Q: The target is tRNA pseudouridine synthase B from Thermoflavifilum, with this sequence: MEQLSQSFVEGALLLVDKPLGWTSFDVVNKLKKLTRTKVGHSGTLDPLATGLLICCTGKKTRELARLQGLTKVYAAVFRLGATSPSDDLETEPVQQRPYEFIHEALLQETAKQFLGMQQQIPPKFAAIKKHGVPLYRHARRGVEVDVEPRTIQILRFEIVSVHLPFVHVEITCSSGTYIRALARDFGKKLGCGAYLFALRRLAIGPYRVEQARTIFEWENYIRQALNQLPDASS

The starting design is an 85-residue minibinder: MESIYERMIRHTMIYMELRDSLEEIDEKIEKGEIPPDKAREIAKEILKNLRERFSDEDRKEVFKPAKGETKPMQEILKALRELVQ

Here is the predicted structure of the unmutated complex.
């Protein structure tokens, strides 16, 4: 028991598969309660994203800056033929446009134009979230923010399959890349508009989501590990 | 065999439908348009539709405890969690 608690204080790196709808902060808070240590994460995932979120406990939180800088791999679903103010489903899609004429060769050609170093304008809408306010009690509110272009690098932009209006893609990119913005810009270059329908982070540097546990599996594992030694609660 | 992308799409659709339904129910509770006993009935209908359309695994992936503030909403969320378990 004491050795397990000190292990988290000494520092642990926890690979978490973030569930849909949770914020990255929800994951961190859950882990703080379970481990009773300082916890941070290696790079935000939006609530509508799933997949790899690396968390560090205790003294290992010193590694977070390095982890945040690592290359990322994503599976993404772009929805062609509409846009949204937040560039995803946090806001209602609008501006429906025809997309049925778009064929795979055009998608492949367009994706190649995004390879390499470039400037990216981040999404203009940030959900106001301070927390505390249940999403379904209030209309979701995006705040339009002034944003500066950011240098990003797209190392790979693969069209995996096409089932219009959905395009399934795998993207390898530098830290700080917004896949929401990439979906928007991809749809703009195609001429039909697009937004990010679904997103899953598959990898951060050498760490892969297949190595991760869900937050629920982490809860079970941590509770079992802490309870293996008899507690005087008898 | 279903791809990771097809699963991502299906889970997103389930989540958005649930969120939209809960937002509508919460608004009606705030306006006094739904009494607490009816909120439980509405939750059962939502859960029935989910069970008819989606697997146990899919439901586990998309449900999380929501931060519902009203008592009737908390009963709906409790029922949803019990059905997913």

How does it sit?

A: All structures and binding outcomes here are computed, not measured. The binder's first helix lays Tyr5, Met8, Ile9, Thr12 and Met13 on a target sheet that includes Ala75, Val77, Phe166, His168 and Phe197. Further along, its Tyr15 and Met16 meet target Leu48, and its charged residues pair with target Glu90, Arg137 and Arg140. Its third helix reaches target Trp22. Each trial is compared with the template, the best design so far.

Q: What comes of the binder edits tyrosine 5 to glutamine and glutamate 69 to methionine?

A: Predicted affinity is about the same, so the template stays. Gln5 keeps tyrosine's hydrogen bond to the target Val169 backbone but covers less of the sheet. Met69 leaves target Pro134 and Arg137, and the pose shifts. The full tyrosine ring seems dispensable.

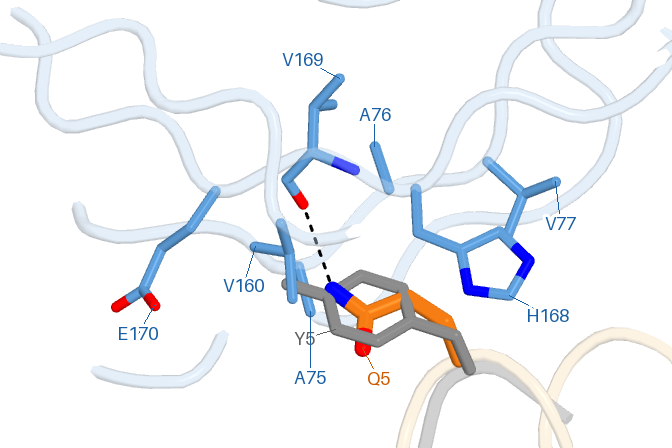
Tyrosine 5 to glutamine near target Val77, His168 and Val169, with the old side chain gray, the new one orange and target residues blue. Each close-up shows one of several predicted models, with close polar atoms joined by dashes; only those that persist from model to model count as bonds in the text.

Q: And tyrosine 5 to arginine with methionine 73 to valine?

A: The calculation strongly disfavors them. Tyr5 lay on the sheet and Met73 on target Tyr136, but the variant cannot be placed reliably. A long, charged arginine may suit that largely nonpolar patch poorly, though either edit could be responsible.

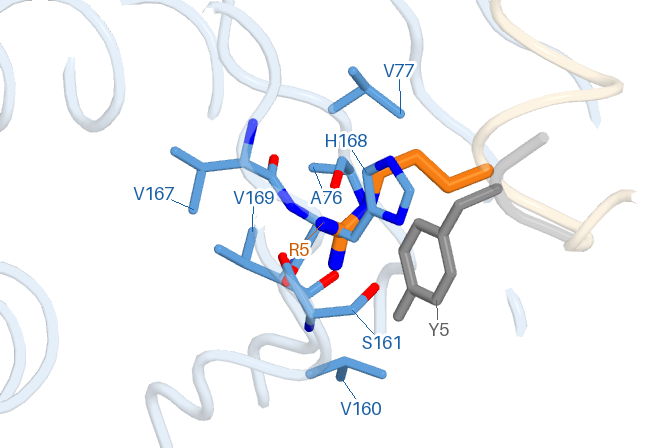
Tyrosine 5 to arginine, laid onto the earlier pose, near target Val77, His168 and Val169.

Q: What about tyrosine 5 to alanine and proline 65 to glutamate?

A: Predicted affinity is much higher, and this becomes the template. Ala5 touches only target His168. Where Pro65 grazed target Trp22, Glu65 makes a backbone hydrogen bond to it and rests on target Pro19 and Phe216. The pose shifts, bringing binder Lys67 against target Trp22 and Asp26. Shedding the ring may let the binder settle, and replacing proline frees a backbone NH, but the two effects cannot be separated.

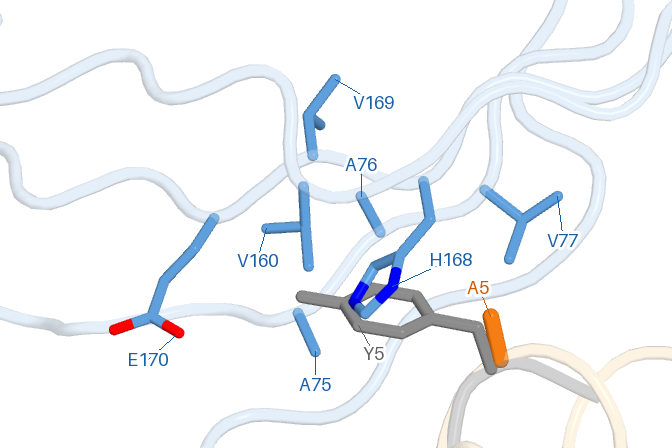
Tyrosine 5 to alanine near target Ala75, Val77 and His168.

Q: How do aspartate 26 to isoleucine and glutamate 27 to tyrosine fare?

A: They are predicted to be very harmful. Binder Asp26 hydrogen-bonded to target Tyr136, whereas isoleucine finds no lasting partner. Tyr27 lies against target Tyr136 and Ala139 but gives up glutamate's salt bridge to Arg137. This arginine-rich stretch of the target probably prefers polar, acidic partners.

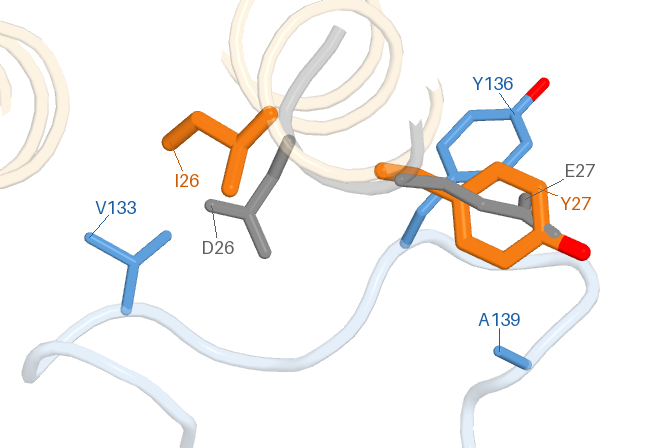
Aspartate 26 to isoleucine and glutamate 27 to tyrosine, with the old binder laid onto the new pose, near target Val133, Tyr136 and Ala139.

Q: What of glutamate 23 to methionine and lysine 67 to serine?

A: Predicted affinity is far lower, and the pose shifts. Met23 still meets target Tyr136 but cannot keep glutamate's salt bridge to Arg141. Ser67 loses lysine's hold on target Trp22 and Asp26, presumably because it is too short.

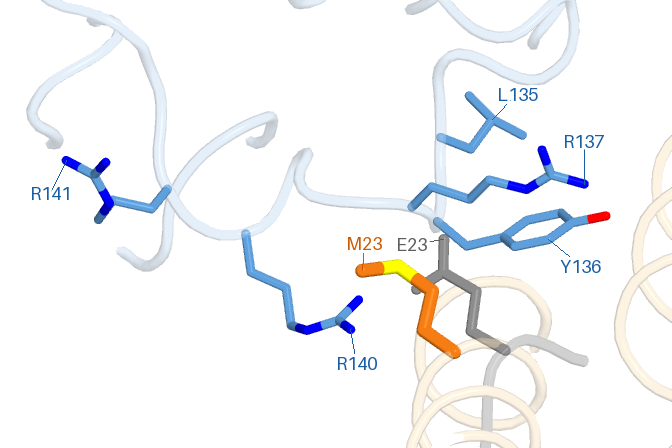
Glutamate 23 to methionine near target Tyr136, Arg140 and Arg141.

Q: And arginine 19 to lysine with glutamate 69 to leucine?

A: These are predicted to be harmless, though no improvement. Lys19 loses arginine's salt bridge to target Glu90, but also its proximity to the like-charged Arg141, so the effects may cancel. Position 69 has no stable contact before or after, and binder Glu30 gains a salt bridge to target Arg137.

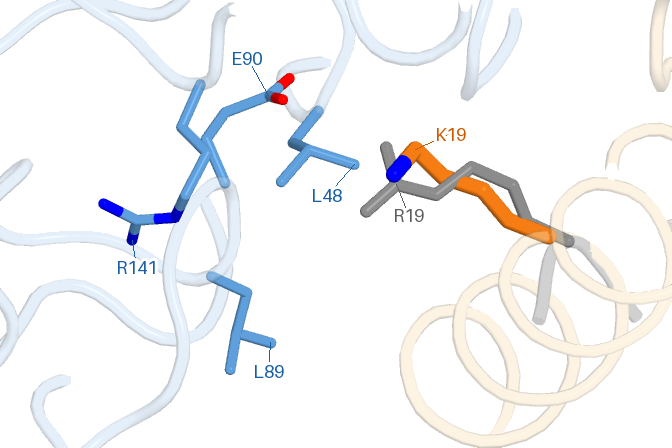
Arginine 19 to lysine near target Leu89, Glu90 and Arg141.

Q: What happens with glutamate 27 to asparagine and lysine 67 to leucine?

A: The pair is disfavored by the calculation. Asn27 loses the salt bridge to target Arg137 and only brushes Arg140. In a shifted pose, Leu67 still lies on target Trp22 and Asp26 and adds a backbone hydrogen bond to Tyr136, but has no charge to offer the aspartate. Either lost charge could matter.

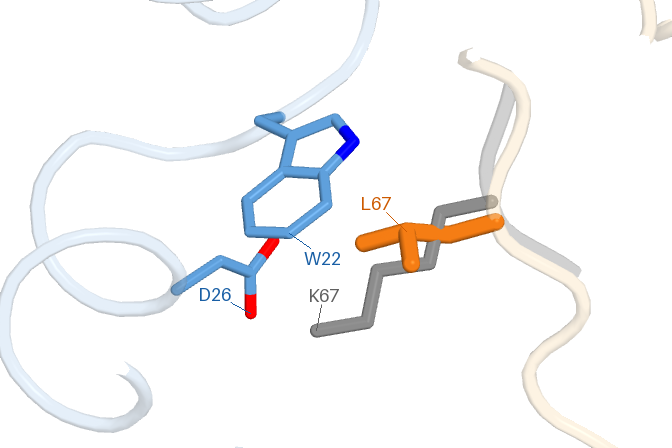
Lysine 67 to leucine near target Trp22 and Asp26.

Q: Suppose lysine 67 to leucine comes with arginine 19 to asparagine?

A: Predicted affinity is much lower. Leu67 again packs without a salt bridge, while Asn19 abandons target Glu90 for Tyr136 as the pose shifts. Since lysine at 19 is tolerated without a steady bridge, positive charge or length may matter more there than the particular pairing.

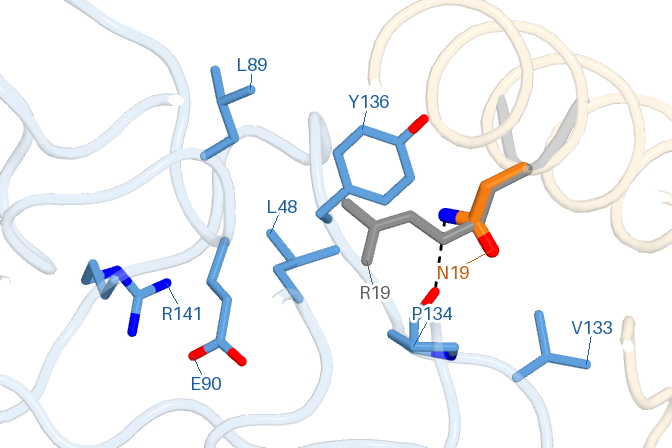
Arginine 19 to asparagine near target Glu90, Tyr136 and Arg141.

Q: How about methionine 8 to lysine and lysine 67 to valine?

A: The calculation disfavors them heavily, and the binder takes a different pose. Met8 nestled against target Ala75, Ala198, Leu199 and Arg200; Lys8 merely skims Phe197. Val67 loses target Trp22 and Asp26. Burying a charge beside an arginine is likely costly, although valine may share the blame.

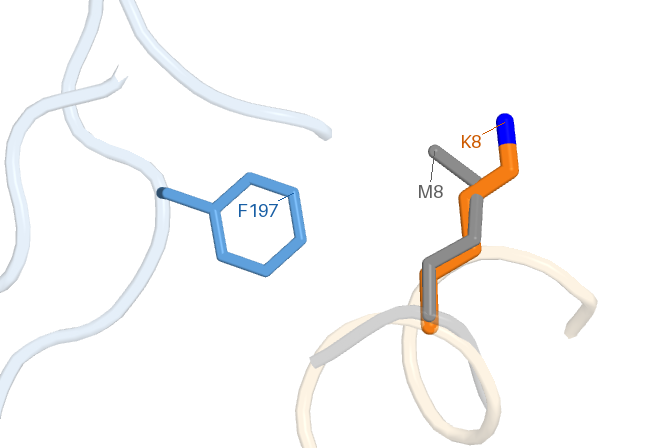
Methionine 8 to lysine, with the old binder laid onto the new pose, near target Phe197.

Q: What do glutamate 65 to arginine and glutamate 69 to arginine do?

A: Predicted affinity barely moves. Arg65 keeps the packing on target Pro19 and Phe216 and the backbone bond to Trp22, suggesting that charge matters little there. Previously idle position 69 now bonds to the target Gly21 backbone and takes over binder Lys67's salt bridge to target Asp26. The template is unchanged.

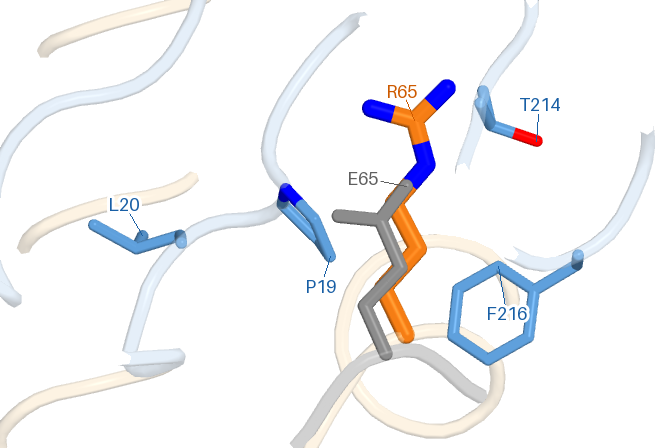
Glutamate 65 to arginine near target Pro19 and Phe216.

Q: And methionine 13 to glutamate with lysine 67 to proline?

A: They are predicted to be harmful. Met13 touched target Phe166 and Phe197, but Glu13 keeps only the latter, and a carboxylate is generally a poor match for aromatic faces. Pro67 meets target Gly21 and Trp22 but loses Asp26, and the pose shifts.

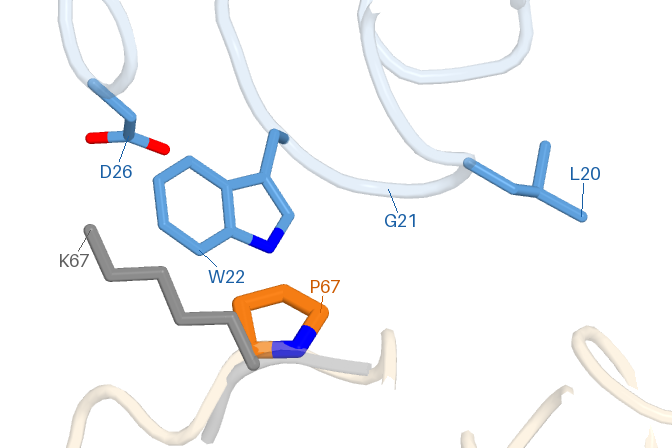
Lysine 67 to proline near target Gly21, Trp22 and Asp26.

Q: What follows from histidine 11 to phenylalanine and lysine 67 to tyrosine?

A: Predicted affinity falls sharply. Phe11, like histidine, hardly reaches target Leu20. Tyr67 rests on target Asp26 but loses both the salt bridge and Trp22. The visible losses point toward position 67, without excluding an effect at 11.

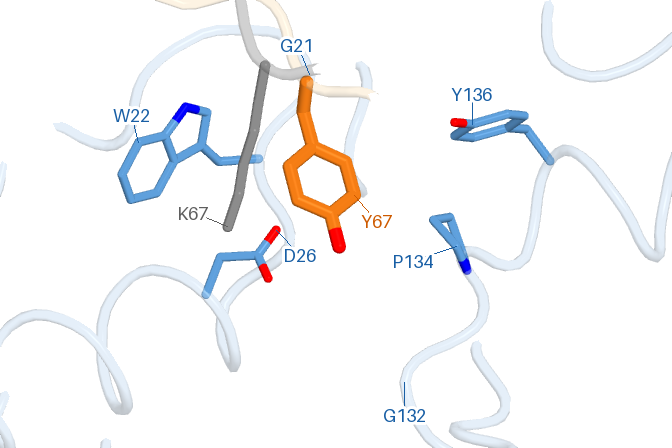
Lysine 67 to tyrosine near target Trp22, Asp26 and Tyr136.

Q: What about alanine 5 to arginine and glutamate 65 to lysine?

A: This combination is strongly disfavored by the calculation. Arg5 keeps target His168 and adds a hydrogen bond to Ser161, but the pose shifts and binder Met13 leaves target Phe166. Lys65 retains target Pro19 and Phe216 without the bond to Trp22. Positive charge at 65 is tolerated earlier, so suspicion falls on Arg5, which now appears in another poor variant.

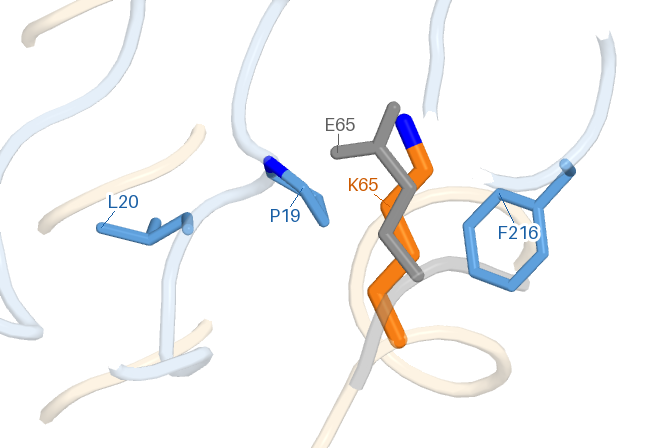
Glutamate 65 to lysine near target Pro19, Leu20 and Phe216.

Q: How do glutamate 23 to lysine and glutamate 65 to histidine turn out?

A: The edits are predicted to be harmless, and the template stands. His65 preserves glutamate's contacts, while Lys23 lets go of target Tyr136, Arg137 and Arg141. Glu23 therefore looks dispensable, which hints that Ser67 drives the earlier loss alongside Met23.

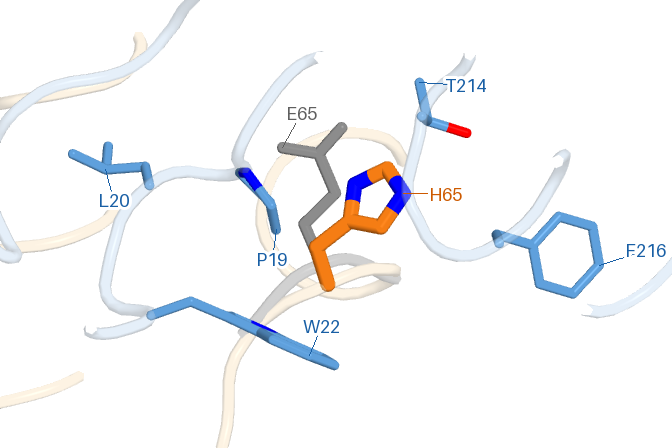
Glutamate 65 to histidine near target Pro19, Trp22 and Phe216.

Q: And histidine 11 to methionine with arginine 19 to glutamine?

A: Predicted affinity is far lower. Met11 loses histidine's faint touch on target Leu20. Gln19 trades target Glu90 for His163, and binder Lys67 loses its salt bridge. This fits a preference for positive charge at 19, though both variants altered at 11 also fare badly.

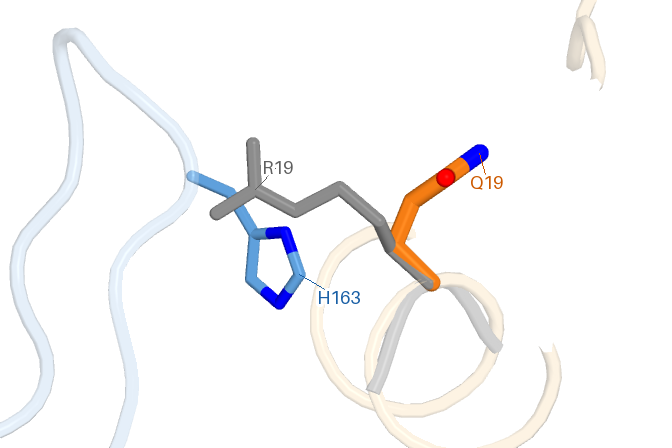
Arginine 19 to glutamine, with the old binder laid onto the new pose, near target His163.

Q: What comes of isoleucine 4 to leucine and arginine 59 to leucine?

A: They are predicted to be helpful, and the variant becomes the template. Leu4, much like isoleucine, only skirts target Ala75, Arg200 and Leu202, and position 59 stays off the target. Elsewhere, binder Glu30 pairs with target Arg137 and binder Glu69 and Thr70 reach target Pro134, while Lys67 loses its salt bridge. The edited residues' own contacts do not explain the gain; leucine's liking for helices may contribute.

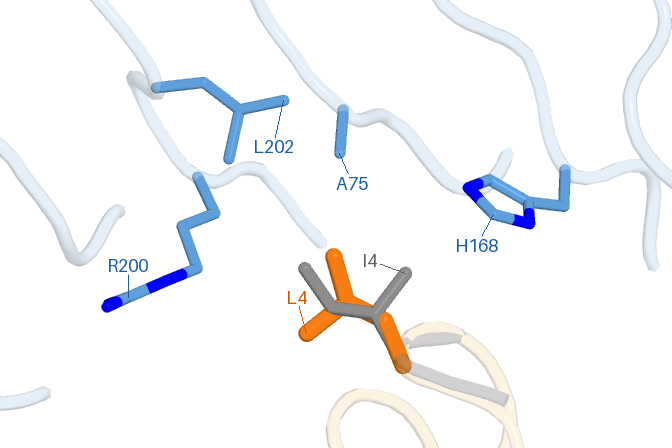
Isoleucine 4 to leucine near target Ala75, Arg200 and Leu202.

Q: What about lysine 64 to arginine and glutamate 65 to aspartate?

A: The calculation has no clear preference, so neither edit is kept. Arg64 packs against target Phe216, which lysine only grazed. The shorter Asp65 gives up Phe216 but keeps Pro19 and the backbone bond to Trp22, so one neighbor seems to cover for the other. Binder Lys67 regains its salt bridge.

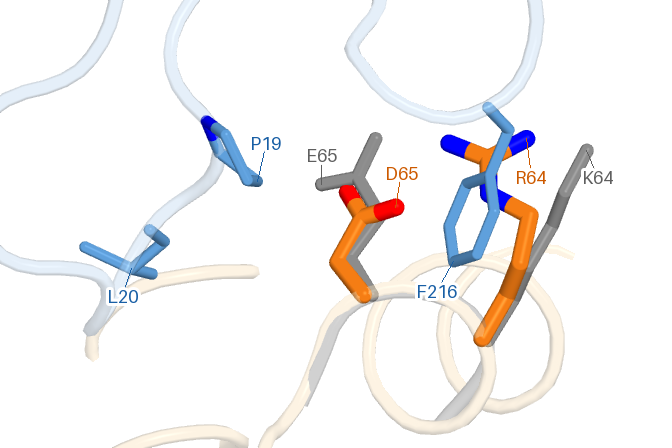
Lysine 64 to arginine and glutamate 65 to aspartate near target Pro19 and Phe216.

Q: Which design is best overall?

A: The one carrying isoleucine 4 to leucine, tyrosine 5 to alanine, arginine 59 to leucine and proline 65 to glutamate. Its interface is confidently modelled, and its predicted affinity is far above the starting design's. Its sequence is: MESLAERMIRHTMIYMELRDSLEEIDEKIEKGEIPPDKAREIAKEILKNLRERFSDEDLKEVFKEAKGETKPMQEILKALRELVQ

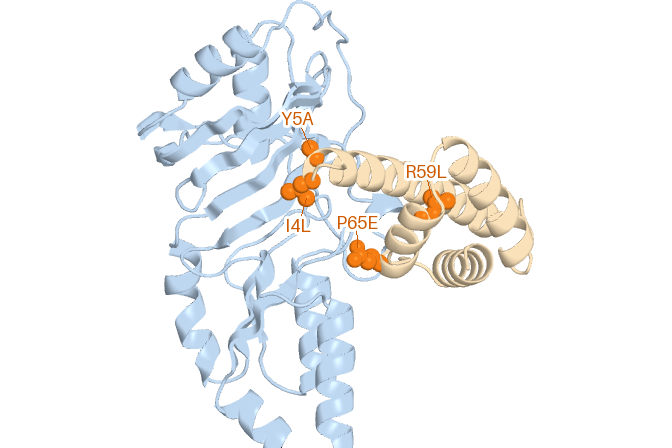
The whole final complex, with the target pale blue, the binder pale orange and side chains that differ from the start as orange spheres.

Q: What does this target want from a binder?

A: Edits come in pairs, so lessons about single positions are inferences. The predictions favor a largely nonpolar helix face, with binder Met8, Ile9, Thr12 and Met13 on the target's sheet and Tyr15 and Met16 at target Leu48. They favor a small residue at 5, and disfavor arginine there or charges at 8 and 13.

Further along, they favor positive charge at binder 19, near target Glu90, and acids at 26, 27 and 30, toward target Tyr136 and Arg137. Positions 23 and 69 are forgiving.

At binder 65, the pattern favored is packing on target Pro19 with a backbone bond to Trp22, which glutamate, aspartate, arginine and histidine all supply. Lysine is favored at 67, lying across target Trp22 and Asp26. Its salt bridge can come and go, yet every variant replacing it has lower predicted affinity.